Side-chain swaps in an antibody Fv against Pyrococcus abyssi QueD

A tryptophan on a helix rich in charged side chains is the most distinctive residue of this site on the putative 6-carboxy-5,6,7,8-tetrahydropterin synthase (QueD) of Pyrococcus abyssi. All structures and effects on binding here are computed, not measured.

Target sequence: MKRVVSIKRRIYWTKEFDSSHFLELEYESKCRRLHGHTYRVEVEIEGEPNEHGMIFDFNHLSELIKTLDHKVIVSEKWVRYEEGYVLIEKNDKLLKLPRSEVVVIDKPNVTAEYIAEWISERILENAGENVREIRVRVWEDPRSYAEITLTLKPQGS

Starting Fv: VH: QVQLVESGGGVVQPGRSLRLSCTASGFTFSRYAMHWVRQAPAKGLEWVARISYDGSNKQYADSVKGRFTFSRDNSQDTLYLQLNSLRPEDTAVYYCAKVYYSGDWYFDYWGQGTMVTVSS VL: AIRMTQSPSSFSASTGDRVTITCRASQGISSYVAWYQQKSGKAPKFLIYAASTLQSGVPSRFSGSGSGTDFTLTINSLQSEDFATYYCQQYYSYPLTFGQGTRVEIT

Backbone model:
């Protein structure tokens, strides 16, 4: 260790999930229709090992992505709730789906950018002071992704 | 570090109005749906209302629908609950509460509450 | 509306005791149950979500279990700071509803 100036540590994790969505757009686009993707999420976290020797628990990432898998993802702006159901009204659609089949996110639209942002925020909520950077990529298809990078300030002692 | 501070409670006669406020700090207020929950002295906790993160979508308990109006000002990190046509059964401590995220409706942070008493 | 019925309404216990509180829903609600602790004059404090998942910072002596209609909060070795009222809450559907509370008192 005498010749080493600094050590940077990063973990990488990835998983696919299948979800359906549609976009709210002011112009004609087939993305306004309900449709699905096999998304791929890549997560990179930089930091120091915690008291258990981990920067971040991979099981937490797995549990988070499981909540999106095989679900319809919608904006909170489009929904009403009836006993056991989510009613979705937007783009001339009226959908009534069991609550267990829908993920409601606090974003104005369900673009790859907002899905990535939503995921990054859930990761941040469970990140300790040992974490310095969270990077999330969400791929809608094999050729395109959206990326969010959160750079964290050290919390004071 | 999350703080929610309610105000505006008081003693009023039936049929009168009050406006409750809740000031938030320690989190990005504009990213979260917010709720009001009340607790009557002789009864348990009762969910009252929710408002979406941007204020565009609201939902109320049947017991207050048409009488209470929920709003928010994201530039001031403040919630408002307008209580109209108050009844004795509205007597309670009113809490503002934050959900963990918009898809899960359990309350990870609560304010200390403000007391509303409706009596003649 | 989904009714949540807690039992018992109150009981006395000593430090070190194992305490079990039950909550029953009037219909199946999967695991959409949260538990709260409330001390006199204070706001509720969040403990458990998804029936069994402890919030960060909650002591490991607390545990939750159940699915469907029957749910349990257990405190395995009661501490002096655990004397409080405990509430269950369903978040399966609106309106969100709470149990009537269980008060745990010192013997």
């Amino acid at each position: 260790m005498k010749r080493v100036v600094s050590i940077k540590r990063r973990i990488y994790w990835t998983k696919e999930f299948d979800s359906s969505h549609f976009l709210e757009l002011e112009y004609e686009s087939k993305c306004r229709r309900l449709h699905g993707h096999t998304y791929r999420v890549e997560v990179e976290i930089e930091g120091e090992p915690n008291e258990h020797g981990m920067i971040f628990d991979f099981n937490h990432l797995s549990e988070l992505i499981k909540t999106l898998d095989h679900k319809v993802i919608v904006s909170e702006k489009w929904v009403r709730y009836e006993e056991g159901y989510v009613l979705i009204e937007k783009n001339d659609k009226l959908l009534k789906l069991p609550r267990s089949e829908v993920v409601v996110i606090d974003k104005p639209n369900v673009t790859a950018e907002y899905i990535a942002e939503w995921i990054s925020e859930r990761i941040l909520e469970n990140a300790g002071e040992n974490v310095r950077e969270i990077r999330v990529r969400v791929w809608e298809d094999p050729r395109s992704y959206a990326e969010i990078t959160l750079t964290l300030k050290p919390q004071g002692s | 570090q999350v703080q929610l501070v309610e105000s505006g409670g008081g003693v009023v006669q039936p049929g009168r109005s009050l406006r409750l406020s809740c000031t938030a700090s320690g989190f990005t207020f504009s990213r979260y749906a917010m709720h009001w929950v009340r607790q009557a002295p002789a009864k348990g906790l009762e969910w009252v209302a929710r408002i979406s993160y941007d204020g565009s979508n609201k939902q109320y308990a049947d017991s207050v629908k048409g009488r209470f109006t929920f709003s928010r000002d994201n530039s001031q990190d403040t919630l408002y609950l307008q209580l109209n046509s108050l009844r004795p059964e509205d007597t309670a401590v009113y809490y503002c509460a934050k959900v963990y995220y918009s898809g899960d409706w359990y309350f990870d942070y609560w304010g200390q509450g403000t007391m509303v008493t409706v009596s003649s | 509306a989904i009714r949540m019925t807690q039992s018992p309404s109150s009981f006395s216990a000593s430090t070190g005791d194992r305490v079990t509180i039950t909550c029953r829903a009037s219909q199946g609600i999967s695991s959409y149950v949260a538990w709260y602790q409330q001390k006199s004059g204070k706001a509720p404090k969040f403990l458990i979500y998804a029936a069994s998942t402890l919030q960060s910072g909650v002591p490991s002596r607390f545990s939750g279990s159940g699915s469907g209609t029957d749910f349990t909060l257990t405190i395995n070795s009661l501490q002096s700071e655990d004397f409080a009222t405990y509430y269950c809450q369903q978040y399966y559907s609106y309106p969100l509803t709470f149990g009537q509370g269980t008060r745990v008192e010192i013997t």

Antibody residues are marked HC (heavy chain) or LC (light chain), and unmarked residues belong to the target. Numbering runs sequentially along each chain and follows no antibody scheme. Each mutant is built on, and compared with, the current lead.

1. HC p.Arg31Ser in CDR-H1 and LC p.Ala50Lys in CDR-L2 go into the starting Fv, whose placement is too uncertain to assign contacts to either old residue. The pair is predicted to strengthen binding greatly and becomes the current lead. HC Ser31 hydrogen-bonds to Lys107 and Glu121, while LC Lys50 finds no lasting partner. A small hydroxyl plausibly fits beside Lys107 better than a long cation, although the two swaps cannot be credited separately.

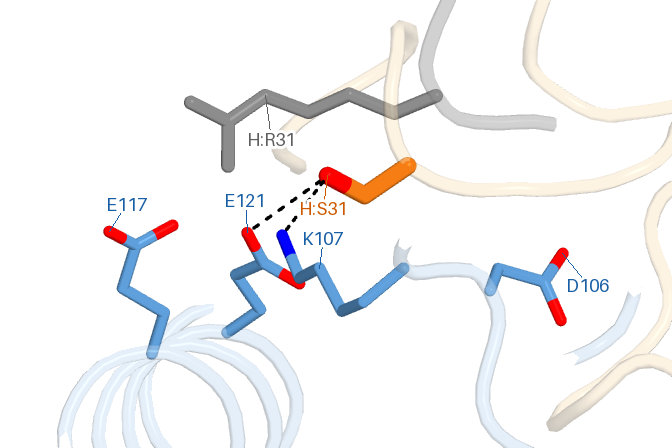
HC p.Arg31Ser near Lys107 and Glu121, with the old side chain gray, the new one orange and target residues blue. Here and below, any dashes link polar atoms that lie close in one sampled model; a bond that most other predictions lack is treated as absent in the text.

2. This mutant combines HC p.Ala33Arg, HC p.Arg50Val and HC p.Asp104Glu, one in each heavy-chain CDR. Beforehand, the HC Ala33 backbone hydrogen-bonds to Asp106, HC Arg50 grazes Glu76, and HC Asp104 forms a salt bridge with Arg99. The predicted effect is neutral, so the current lead stays. HC Arg33 pairs with Glu76, HC Val50 makes no stable contact, and HC Glu104 only brushes Arg99. The salt bridge gained may simply offset the one lost.

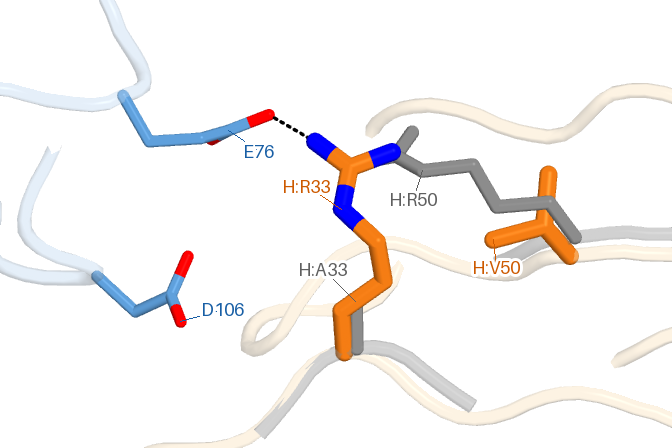
HC p.Ala33Arg and HC p.Arg50Val with Glu76 and Asp106.

3. HC p.Thr28Ile replaces a CDR-H1 threonine resting against Glu121. Predicted binding is essentially unchanged, and the swap is dropped. Isoleucine keeps that contact and reaches Leu150, but HC Tyr32 leaves Glu125 and HC Ala33 loses its bond to Asp106. These shifts may cancel the added hydrophobic contact.

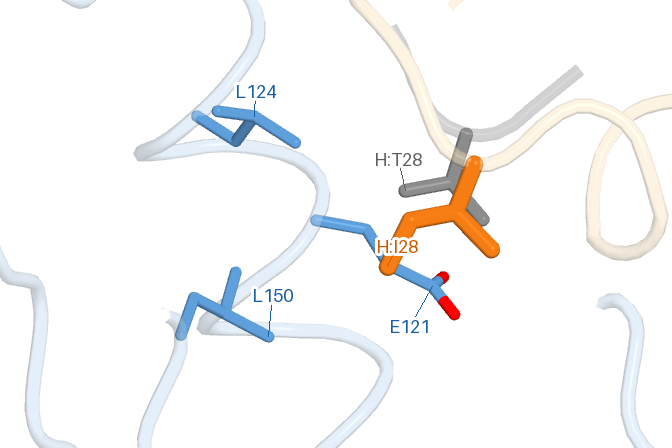
HC p.Thr28Ile beside Glu121, Leu124 and Leu150.

4. HC p.Ala33Arg and HC p.Asp104Glu return, now with HC p.Arg50Tyr. The old residues supply, respectively, a backbone bond to Asp106, a salt bridge to Arg99 and a glancing contact with Glu76. The mutant underperforms in silico and is set aside. HC Arg33 again pairs with Glu76 and HC Glu104 again only brushes Arg99, while HC Tyr50 skims Tyr81 and CDR-H1 loses contacts with Glu121. Only HC position 50 differs from mutant 2, suggesting that the bulky ring shifts the antibody unfavorably in this combination.

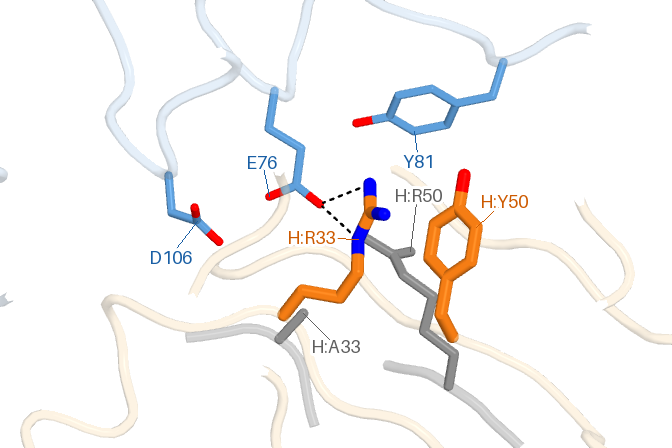
HC p.Ala33Arg and HC p.Arg50Tyr with Glu76, Tyr81 and Asp106.

5. HC p.Thr28Tyr puts an aromatic ring where threonine meets Glu121. It performs on a par with the current lead in silico and is not kept. Tyrosine lies against the same glutamate without finding another partner, so its extra bulk apparently adds little.

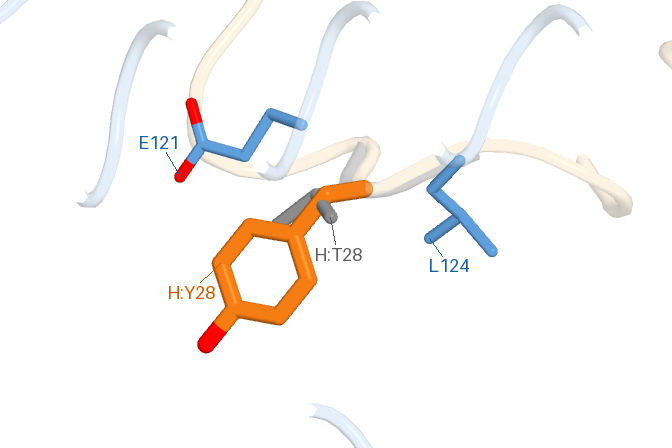
HC p.Thr28Tyr near Glu121 and Leu124.

6. HC p.Asn57Lys changes a CDR-H2 asparagine that scarcely reaches Glu76. The swap is predicted to stabilize the complex slightly and is carried forward. Lysine lies along Glu76, forms a salt bridge with it, and hydrogen-bonds to the backbones of Glu76 and Val79. Its length and positive charge probably suit this cluster of oxygen atoms. Losses elsewhere, including the bond from HC Ser56 to Lys77, may limit the gain.

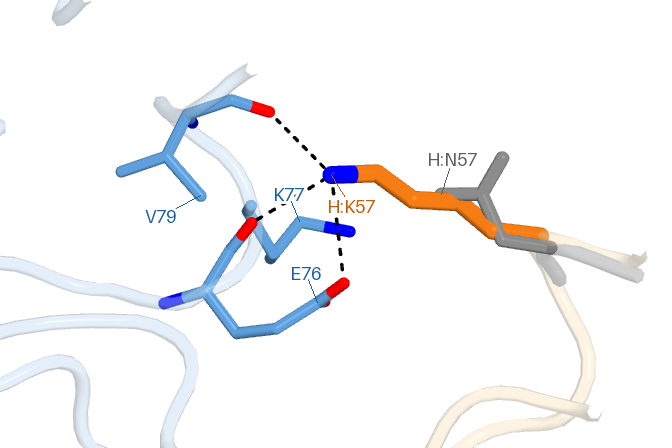
HC p.Asn57Lys with Glu76, Lys77 and Val79.

7. HC p.Tyr32Trp enlarges a CDR-H1 residue that hydrogen-bonds to the Glu121 backbone and leans on Arg122 and Glu125. Modelled binding hardly moves, and tyrosine stays. Tryptophan covers Glu121 and Arg122 but lacks the hydrogen bond, and HC Tyr100 loses its hold on Arg122. The larger ring seems merely to redistribute contact along the helix.

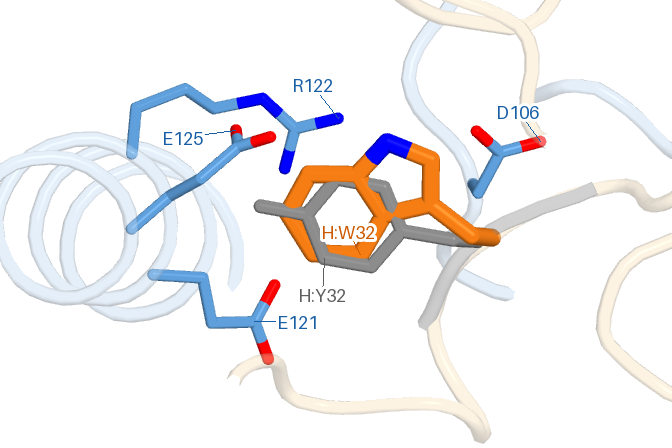
HC p.Tyr32Trp beside Glu121, Arg122 and Glu125.

8. HC p.Gly103Asn adds a side chain in CDR-H3, where the glycine backbone hydrogen-bonds to Arg99. The swap is predicted neither to boost nor to diminish binding and is left behind. Asparagine retains that bond, touches Tyr81 and Val104, and hydrogen-bonds to the Val102 backbone. Next door, HC Asp104 loses its salt bridge to Arg99, which may erase the benefit.

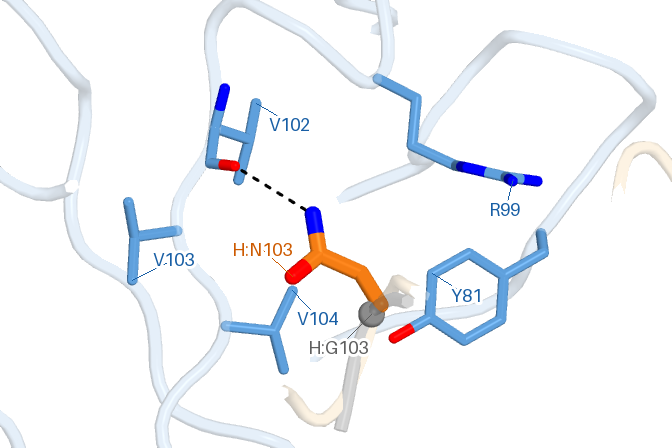
HC p.Gly103Asn among Tyr81, Arg99, Val102 and Val104.

9. HC p.Ala33Arg is paired with HC p.Gly103Asn. In the current lead, the alanine only grazes Asp106, and the glycine backbone bonds to Arg99. The predicted effect is negligible, so neither is adopted. HC Arg33 forms a salt bridge with Asp106 and a hydrogen bond with Tyr81, while HC Asn103 bonds to the backbones of Arg99 and Val102. HC Tyr32 loses contacts with Glu121 and Glu125, so gains on one side of the site appear to cost the other.

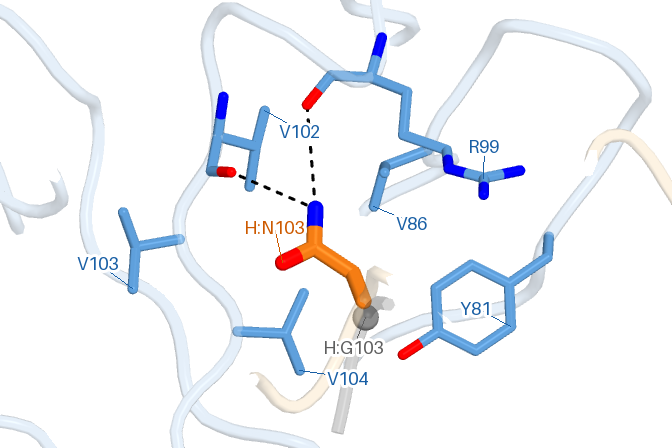
HC p.Gly103Asn with Tyr81, Arg99 and Val102 through Val104.

10. HC p.Thr28Ile, HC p.Tyr100Trp and HC p.Gly103Asn come together. The threonine touches Glu121 and the glycine bonds to Arg99, while the CDR-H3 tyrosine rests on Arg122 and Glu125 and bonds to Arg122 through its own backbone. The mutant roughly ties with the current lead in silico and is not retained. HC Trp100 keeps the backbone bond and nestles among Leu64, Thr67, Trp118 and Arg122. HC Ile28 reaches Leu124, and HC Asn103 adds bonds to the target backbone. Lost packing against Glu125 and between HC Tyr101 and Thr67 may balance these additions.

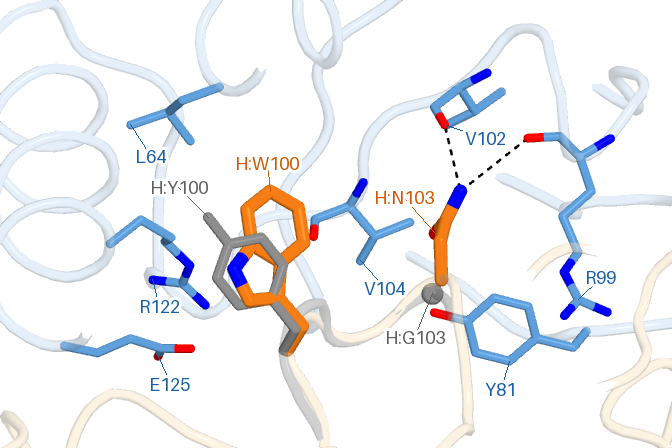
HC p.Tyr100Trp and HC p.Gly103Asn with Leu64, Arg99, Val104 and Arg122.

11. HC p.Val99Ile and HC p.Tyr100Trp accompany LC p.Gln27Lys in CDR-L1. The valine has no regular target partner, the tyrosine lies against Arg122 and Glu125, and the glutamine hydrogen-bonds to Glu83. Predicted binding stays level, and the current lead stands. HC Ile99 remains unengaged, HC Trp100 occupies the patch by Trp118, and LC Lys27 forms a salt bridge with Glu83. The contacts do not clearly explain why this brings no gain.

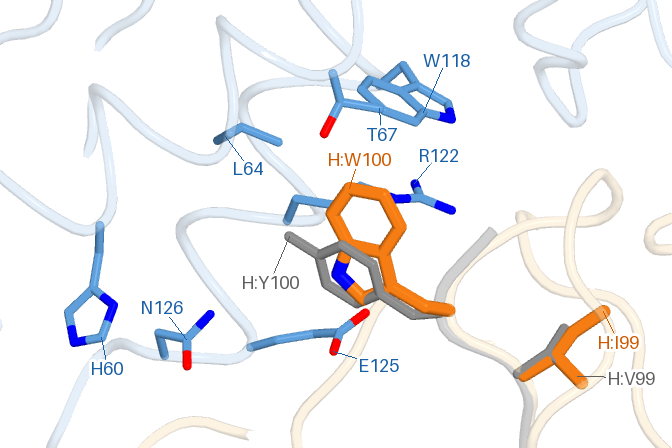
HC p.Tyr100Trp and HC p.Val99Ile near Leu64, Thr67, Trp118 and Arg122.

12. HC p.Thr28Val and HC p.Tyr100Trp accompany LC p.Ser31Asp in CDR-L1. The threonine meets Glu121, the tyrosine meets Arg122 and Glu125, and the serine has no persistent contact. The predicted effect is slightly positive, and all three swaps enter the current lead. HC Val28 stays against Glu121, HC Trp100 contacts Leu64, Thr67, Trp118 and Arg122, and LC Asp31 has no steady partner. The indole plausibly suits this partly hydrophobic patch, but it makes the same contacts without benefit in mutants 10 and 11. The source of the gain is therefore unresolved.

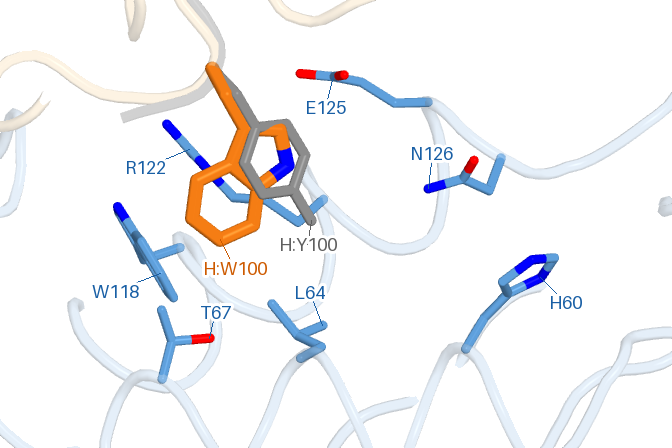
HC p.Tyr100Trp with Leu64, Thr67, Trp118 and Arg122.

13. HC p.Ser102Tyr replaces a CDR-H3 serine that hydrogen-bonds to Asp106 and, through its backbone, to Tyr81. The swap is predicted to destabilize the complex and is discarded. Tyrosine presses against Glu76 and Tyr81 and bonds to Asp106 through its backbone, while HC Lys57 loses its salt bridge with Glu76. The ring probably crowds the lysine away from its partner.

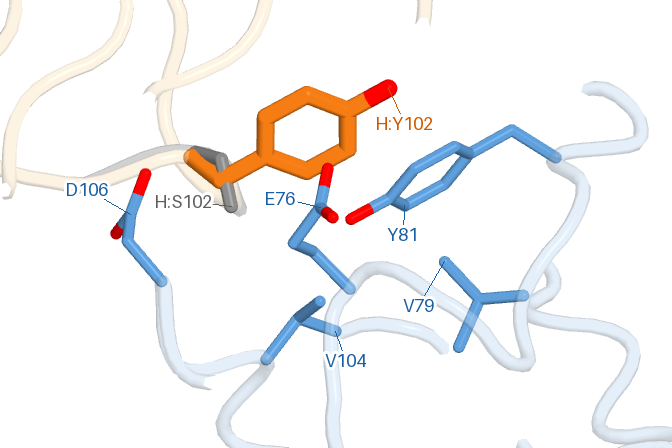
HC p.Ser102Tyr among Glu76, Tyr81 and Asp106.

14. HC p.Tyr101Trp and HC p.Asp104Tyr alter CDR-H3, where the tyrosine sits against Val104 and Trp118 and the aspartate pairs with Arg99. Together they are predicted to weaken binding, and neither is kept. HC Trp101 contacts Thr67, Val103 and Trp118 and bonds to the Val104 backbone, but HC Tyr104 only skims Arg99. HC Trp100 also loses Thr67 and Trp118. The missing salt bridge, competition between adjacent indoles, or both could be responsible.

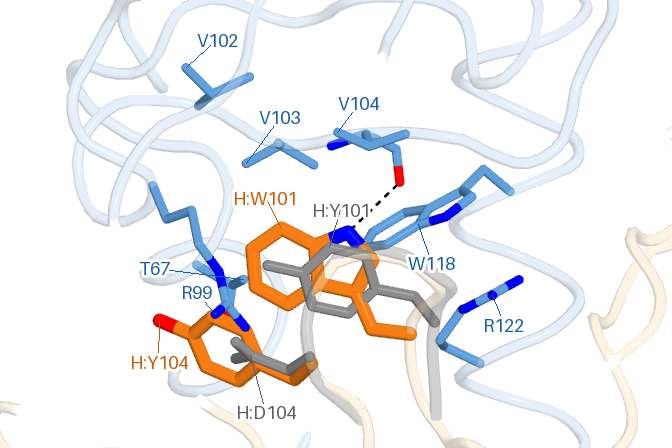
HC p.Tyr101Trp and HC p.Asp104Tyr with Thr67, Arg99, Val104 and Trp118.

Mutant 12 is the best design overall, far outperforming the starting Fv in silico with a confidently modelled interface. It carries HC p.Thr28Val, HC p.Arg31Ser, HC p.Asn57Lys, HC p.Tyr100Trp, LC p.Ser31Asp and LC p.Ala50Lys.

Final Fv: VH: QVQLVESGGGVVQPGRSLRLSCTASGFVFSSYAMHWVRQAPAKGLEWVARISYDGSKKQYADSVKGRFTFSRDNSQDTLYLQLNSLRPEDTAVYYCAKVWYSGDWYFDYWGQGTMVTVSS VL: AIRMTQSPSSFSASTGDRVTITCRASQGISDYVAWYQQKSGKAPKFLIYKASTLQSGVPSRFSGSGSGTDFTLTINSLQSEDFATYYCQQYYSYPLTFGQGTRVEIT

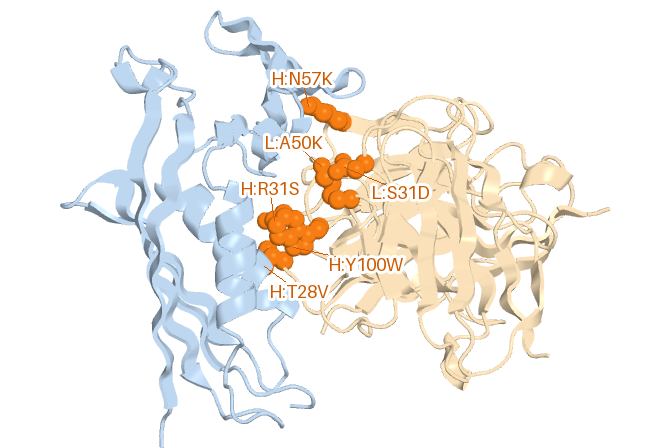
The whole final complex, with the target pale blue, the antibody pale orange and side chains that differ from the start as orange spheres.

Against this target, the predictions favor an interface carried mainly by the heavy chain. HC position 31 appears to suit a small hydrogen-bonding residue between Lys107 and Glu121, although serine shares the large predicted gain with LC Lys50. A long cation at HC position 57, facing Glu76, gives a slight predicted benefit on its own. Aromatic residues at HC positions 32, 100 and 101 cover the helix from Trp118 to Glu125. The favored design also keeps a small polar residue at HC position 102 for Asp106 and an aspartate at HC position 104 for Arg99, which LC Tyr32, LC Tyr91 and LC Tyr92 also engage.

HC position 28 tolerates varied side chains, and HC position 103 accepts asparagine without predicted gain. The predictions disfavor a bulky ring at HC position 102. From combined swaps only, they also caution against tyrosine at HC position 50 and against pairing HC Trp101 with HC Tyr104. Extra contacts here often displace existing ones, so the predictions favor additions that preserve the salt bridges to Glu76 and Arg99 and the aromatic cover on the helix.